# Fitting a minibinder to an archaeal response regulator

The chemical problem at this site is to cover exposed hydrocarbon without stranding the polar groups around it. The target, a response regulator from Archaea, presents helices and loops where valine, leucine and proline lie among serines, acids and backbone amides. The structures were modeled, not measured, so every binding effect described here is a prediction.

Target sequence: MKKIVMVVDDDGEVRKTLVDVLSSFFEVIEASSGEAAVKLFCKHTPHVILMDIAMPGMSGIEATRKIKEKHPRAKVIGLSAYHDTRGQEMLKAGAREVLPKPASLAVLLERIRWHLEHNNNNKRD

Starting binder, 93 residues: MTKEEREEELREIAEEALDYLEKKLGEPLENVRVVAEFIEAEKDGKKRTFFIVQIRGKIKKNKFQFAYAKPDSDFPEVKREIRKKIKRFVRRR

The binder laid three β-strands across the site. On the first, Val35 rested against the target's Pro102 and Ser104, Glu37 hydrogen-bonded to Ser104 and the backbone of Leu105 and Ala106, and Ile39 reached Phe25. The other strands covered the target helix bearing Thr17, Val21 and Ser24. A script chose the swaps, applying each to the incumbent, the best design so far.

## Val35→Tyr

Val35→Tyr was predicted to weaken binding sharply. The valine had sat against the target's Pro102 and Ser104, whereas the tyrosine design found no reliable docking arrangement. A phenol ring was probably too bulky for that space.

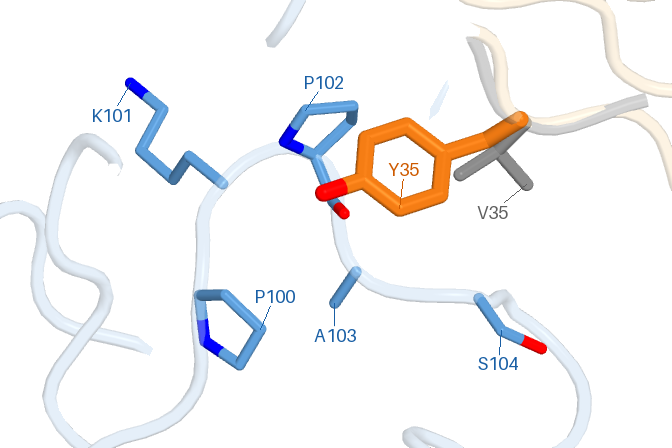
Val35→Tyr overlaid on the incumbent's pose near target Pro102 and Ser104, with the old side chain gray, the new one orange and target residues blue. Dashes in these pictures mark polar contacts in a single prediction; a bond that most other predictions lack is treated as absent in the text.

## Asn31→Asp

With Asn31→Asp, predicted affinity was essentially unchanged. This loop asparagine had only grazed the target's His83, and the aspartate made no lasting contact. The position seemed too peripheral for its charge to matter, and the starting design stayed.

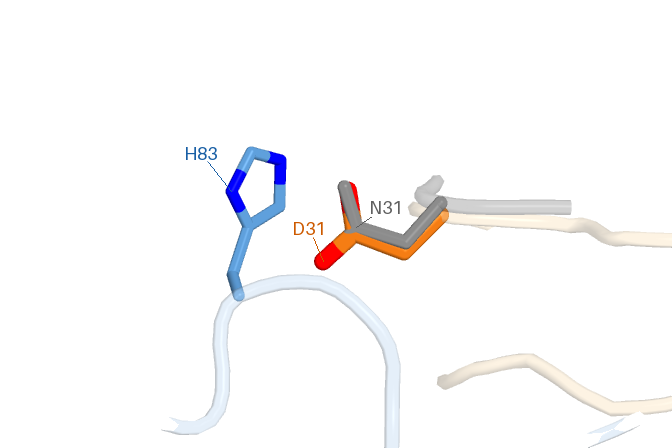
Asn31→Asp beside target His83.

## Glu37→Tyr

Predicted affinity was far lower for Glu37→Tyr, and the complex could not be placed with confidence. The glutamate had met the target's Ser104 hydroxyl and the backbone of Leu105 and Ala106, at the start of a helix. Amide NH groups there lack helical partners and suit a carboxylate, which tyrosine would imitate poorly.

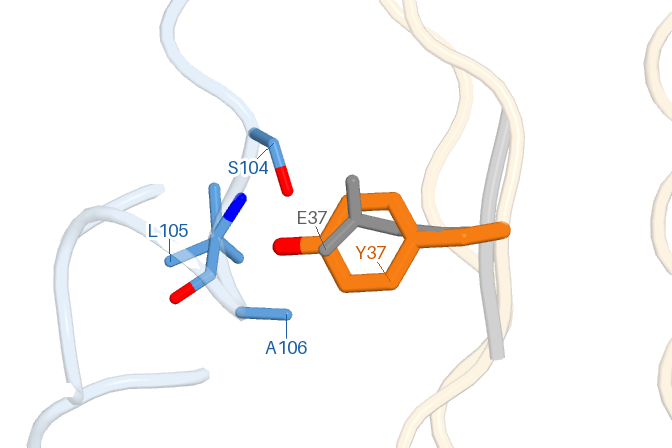
Glu37→Tyr overlaid on the incumbent's pose at target Ser104, Leu105 and Ala106.

## Ala41→Leu + Ile52→Asp

Together, Ala41→Leu + Ile52→Asp were predicted to weaken binding. Leu41 kept alanine's contact with the target's Phe25 and added Leu109. Asp52 gave up isoleucine's packing on Val21 and hydrogen-bonded to the Leu105 backbone, while binder Glu37 lost that same bond. The carboxylates may have competed, although neither swap was tested alone.

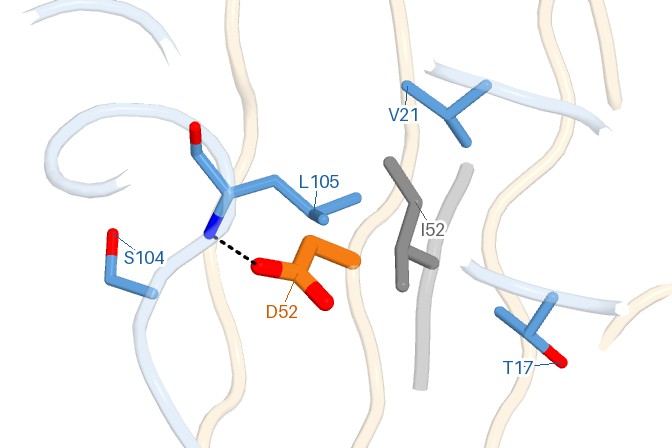
Ile52→Asp among target Thr17, Val21, Ser104 and Leu105.

## Ile39→Tyr

Ile39→Tyr lowered predicted affinity. Both side chains touched the target's Phe25 and Leu105, but tyrosine traded Ala106 for Leu109. A branched aliphatic group apparently fitted this hydrophobic patch better than a flat ring with a polar tip.

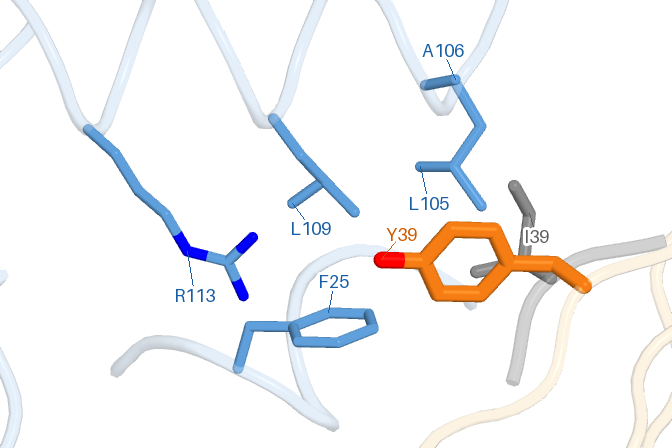
Ile39→Tyr near target Phe25, Leu105, Ala106 and Leu109.

## Phe50→Ile

The Phe50→Ile design had lower predicted affinity. Phenylalanine had lain against the target's Ser24, whereas isoleucine only skimmed Ser24 and Val21. The shorter side chain probably fell short of the helix.

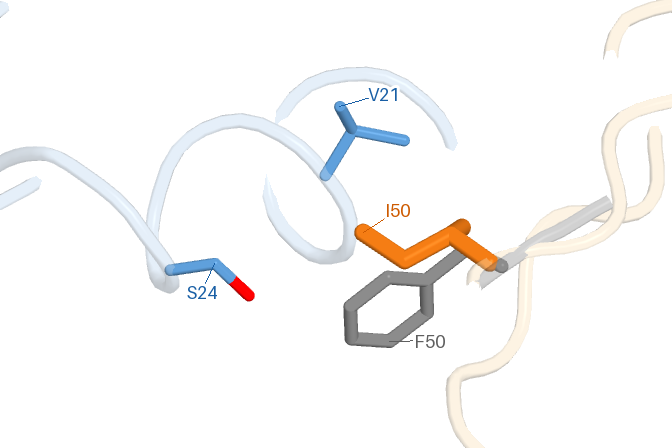
Phe50→Ile opposite target Val21 and Ser24.

## Ala41→Glu

Ala41→Glu was predicted to weaken binding. The glutamate still touched the target's Phe25 and gained a salt bridge to Arg113, while binder Ala67 lost its hold on Val14 and Thr17. An exposed ion pair may not have repaid the cost of partly desolvating a carboxylate beside an aromatic ring.

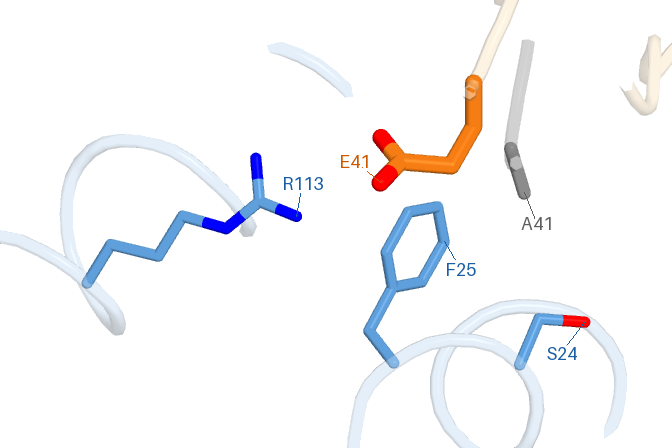
Ala41→Glu near target Ser24, Phe25 and Arg113.

## Glu37→Asn + Lys85→Arg

Predicted affinity fell steeply with Glu37→Asn + Lys85→Arg, and no dependable pose emerged. Arginine could in principle have kept lysine's salt bridge to the target's Glu13. The short, neutral asparagine, asked to replace a carboxylate at the Leu105 and Ala106 backbone, was the likelier cause, though this design could not separate them.

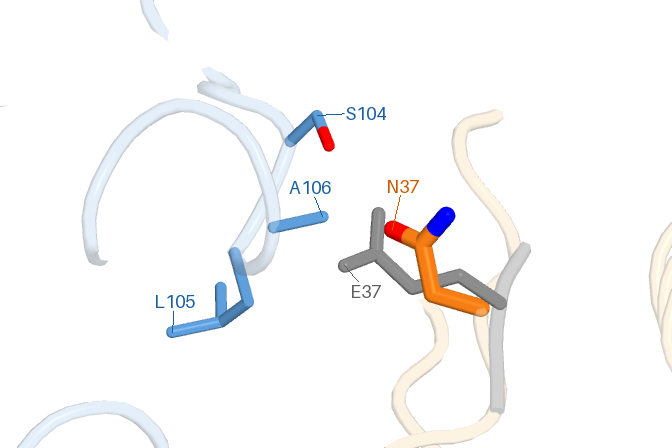
Glu37→Asn overlaid on the incumbent's pose at target Ser104, Leu105 and Ala106.

## Glu37→Arg

Glu37→Arg gave a much lower predicted affinity, with no well-defined complex. In place of an acceptor for the target's Ser104 and neighboring amides, it offered a positively charged donor, presumably a poor match for the positive end of a helix.

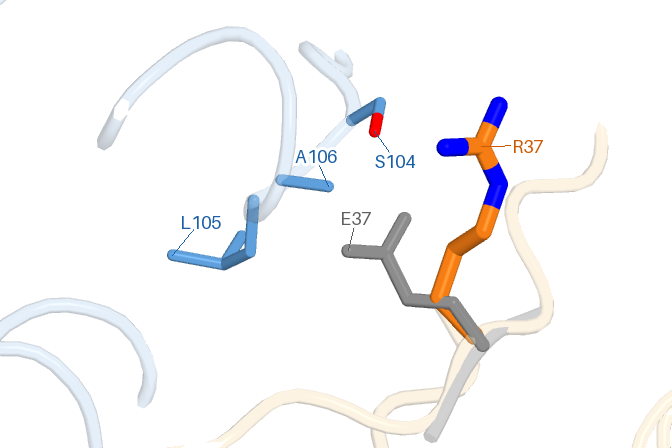
Glu37→Arg overlaid on the incumbent's pose at target Ser104, Leu105 and Ala106.

## Val35→Ile + Arg56→Phe

Val35→Ile + Arg56→Phe left predicted affinity about where it was. Ile35 retained valine's contacts with the target's Pro102 and Ser104 and added Ala103. Phe56 stayed on Pro102 while removing a positive charge near Lys101. Either the effects were small or they cancelled, and the pair was not carried forward.

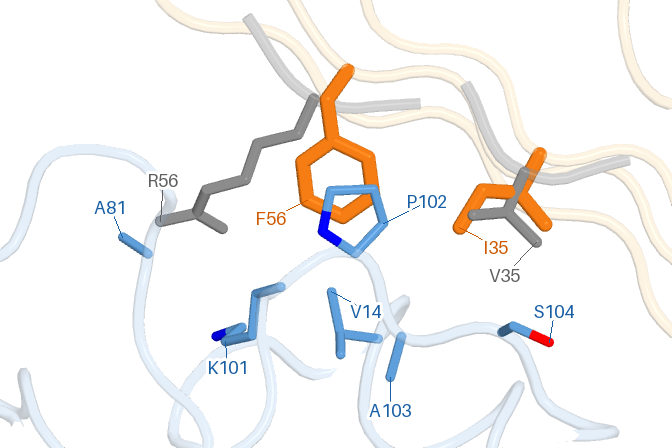
Val35→Ile + Arg56→Phe around target Lys101, Pro102, Ala103 and Ser104.

## Phe50→Tyr

Phe50→Tyr was predicted to weaken binding severely. The ring that had rested on the target's Ser24 gained only a hydroxyl, yet the model no longer settled on a pose. That hydroxyl may have clashed or lacked a partner, but there were no contacts to show why.

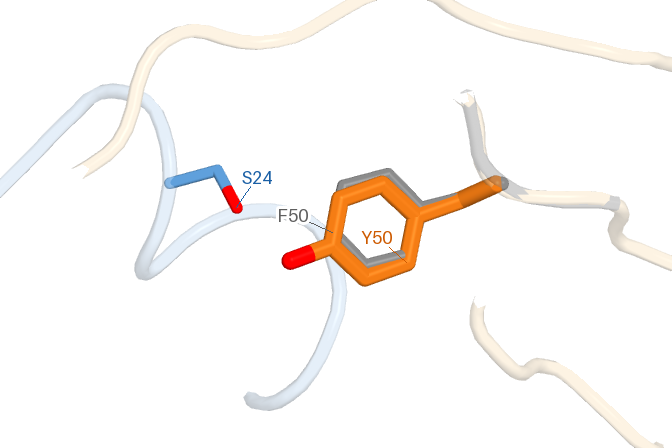
Phe50→Tyr overlaid on the incumbent's pose beside target Ser24.

## Glu37→Gln

For Glu37→Gln, predicted affinity was far lower, and the docking was uncertain. Glutamine has glutamate's length and nearly its shape, so the result suggested that the target's Ser104, Leu105 and Ala106 needed the charged carboxylate itself.

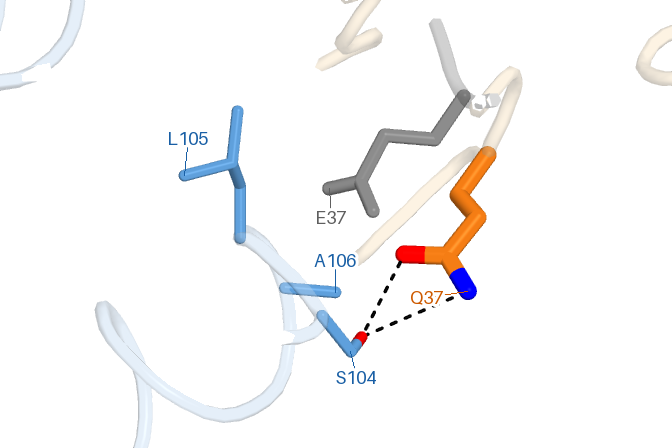
Glu37→Gln at target Ser104, Leu105 and Ala106.

## Phe50→Trp + Glu81→Lys

Phe50→Trp + Glu81→Lys was predicted to strengthen binding and became the incumbent. Where phenylalanine had touched only the target's Ser24, the indole spread over Asp20 and Val21 and hydrogen-bonded to the serine. Binder position 81 made no persistent contact before or after. The broader ring was the more visible explanation, but the charge reversal could also have contributed.

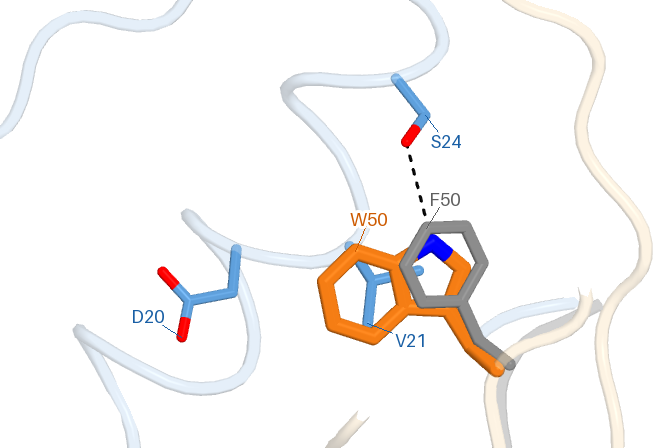
Phe50→Trp against target Asp20, Val21 and Ser24.

## Glu37→Asn

On the new incumbent, Glu37→Asn alone was predicted to weaken binding drastically. Glutamate's hydrogen bonds to the target's Ser104, Leu105 and Ala106 gave way to a complex with no trustworthy pose. Asparagine could therefore account for the earlier paired result without help from Lys85→Arg.

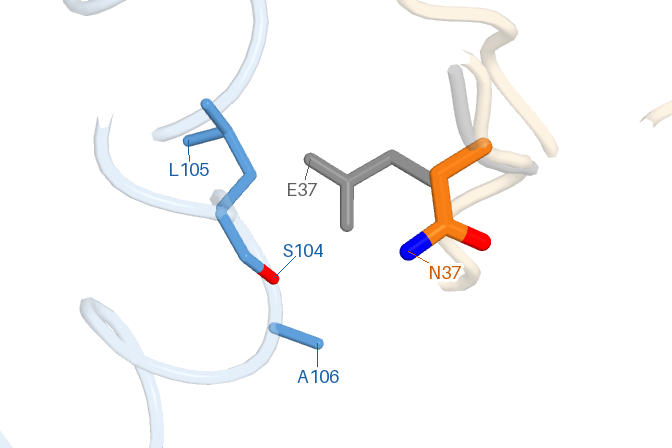
Glu37→Asn overlaid on the incumbent's pose at target Ser104, Leu105 and Ala106.

## Tyr68→Phe

Predicted affinity was higher with Tyr68→Phe, which joined the incumbent. Tyrosine had scarcely met the target's Thr17, while Phe68 made a backbone hydrogen bond to it. Removing the hydroxyl may have let the third strand settle differently. Binder Trp50 lost its hydrogen bond to the target's Ser24, so that bond appeared dispensable.

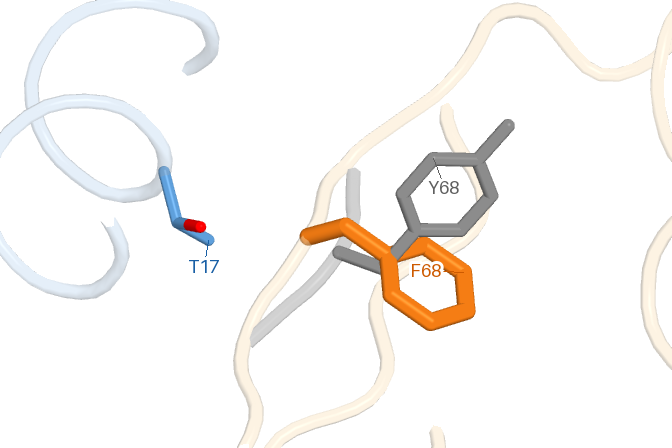
Tyr68→Phe near target Thr17.

## Gln54→Met

Gln54→Met made predicted affinity much lower. Methionine kept the contact with the target's Pro102 and added Leu105, but could not reproduce glutamine's hydrogen bond to the Ala103 backbone. Binder Val35 also slipped off Ser104. Extra hydrophobic contact apparently could not compensate for leaving a backbone group unpaired.

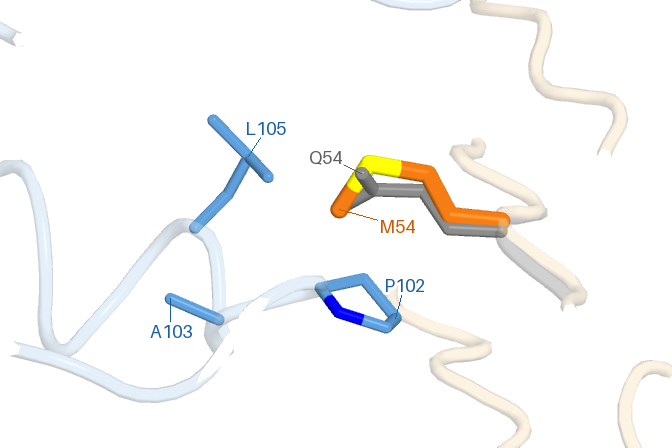
Gln54→Met among target Pro102, Ala103 and Leu105.

## Lys79→Arg

Lys79→Arg was predicted to strengthen binding and was kept. Neither side chain on this binder helix held a contact with the target. Elsewhere, binder Ile39, Ile52 and Ala69 gained packing on the target's Leu109, Leu105 and Thr17, respectively, while Ala67 and Phe68 lost their backbone hydrogen bonds to Thr17. The effect was presumably indirect, and the contacts did not establish its cause.

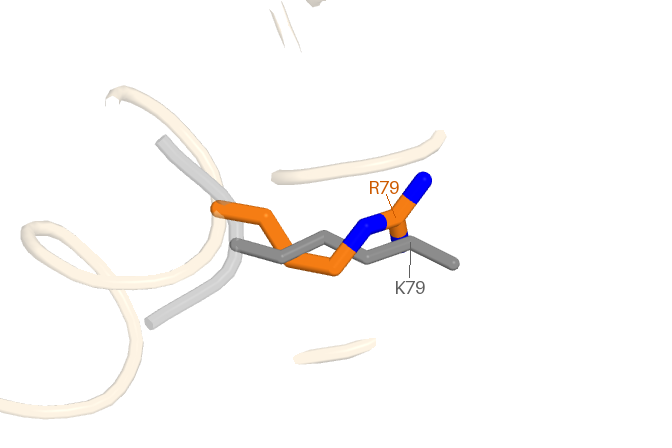
Lys79→Arg, with no target residue close enough to be drawn.

## The resulting design and what the target wants

The best design carried Phe50→Trp + Tyr68→Phe + Lys79→Arg + Glu81→Lys. Its interface was confidently modeled, and its predicted affinity was far higher than that of the start.

Final binder: MTKEEREEELREIAEEALDYLEKKLGEPLENVRVVAEFIEAEKDGKKRTWFIVQIRGKIKKNKFQFAFAKPDSDFPEVRRKIRKKIKRFVRRR

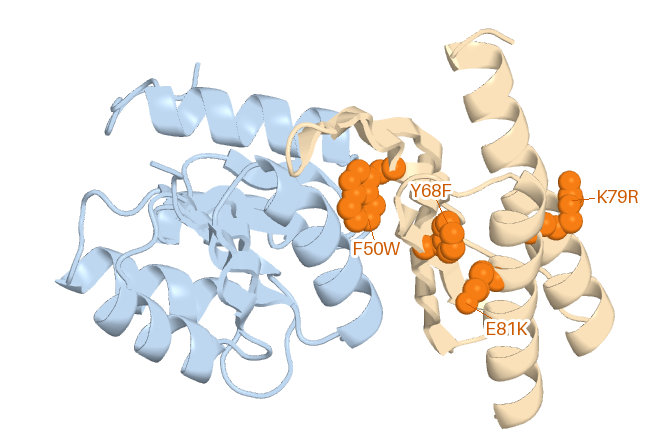
The final complex, with the target pale blue, the binder pale orange and side chains that differ from the start as orange spheres.

Above all, the predictions favored polar partners for the target's exposed backbone: binder Glu37 at Ser104, Leu105 and Ala106, and binder Gln54 at Ala103. Every replacement tried at these positions was heavily penalized, even glutamine for glutamate.

Around them, the models favored fitted hydrophobic side chains on the binder: valine or perhaps isoleucine at 35 against Pro102, isoleucine at 39 against Phe25 and Leu105, alanine at 41, and probably isoleucine at 52 against Val21. Tryptophan at 50, introduced alongside Lys81, covered the target's Asp20 and Val21. Phe68 and Arg79 were also favored, for less clear reasons. Binder Gln65 and Lys85 kept their polar links to the target's Asp11 and Glu13, but their importance was not isolated.

The predictions argued against tyrosine at binder positions 35, 39 and 50, against shrinking 50 to isoleucine, and against an acid at 41 or possibly 52.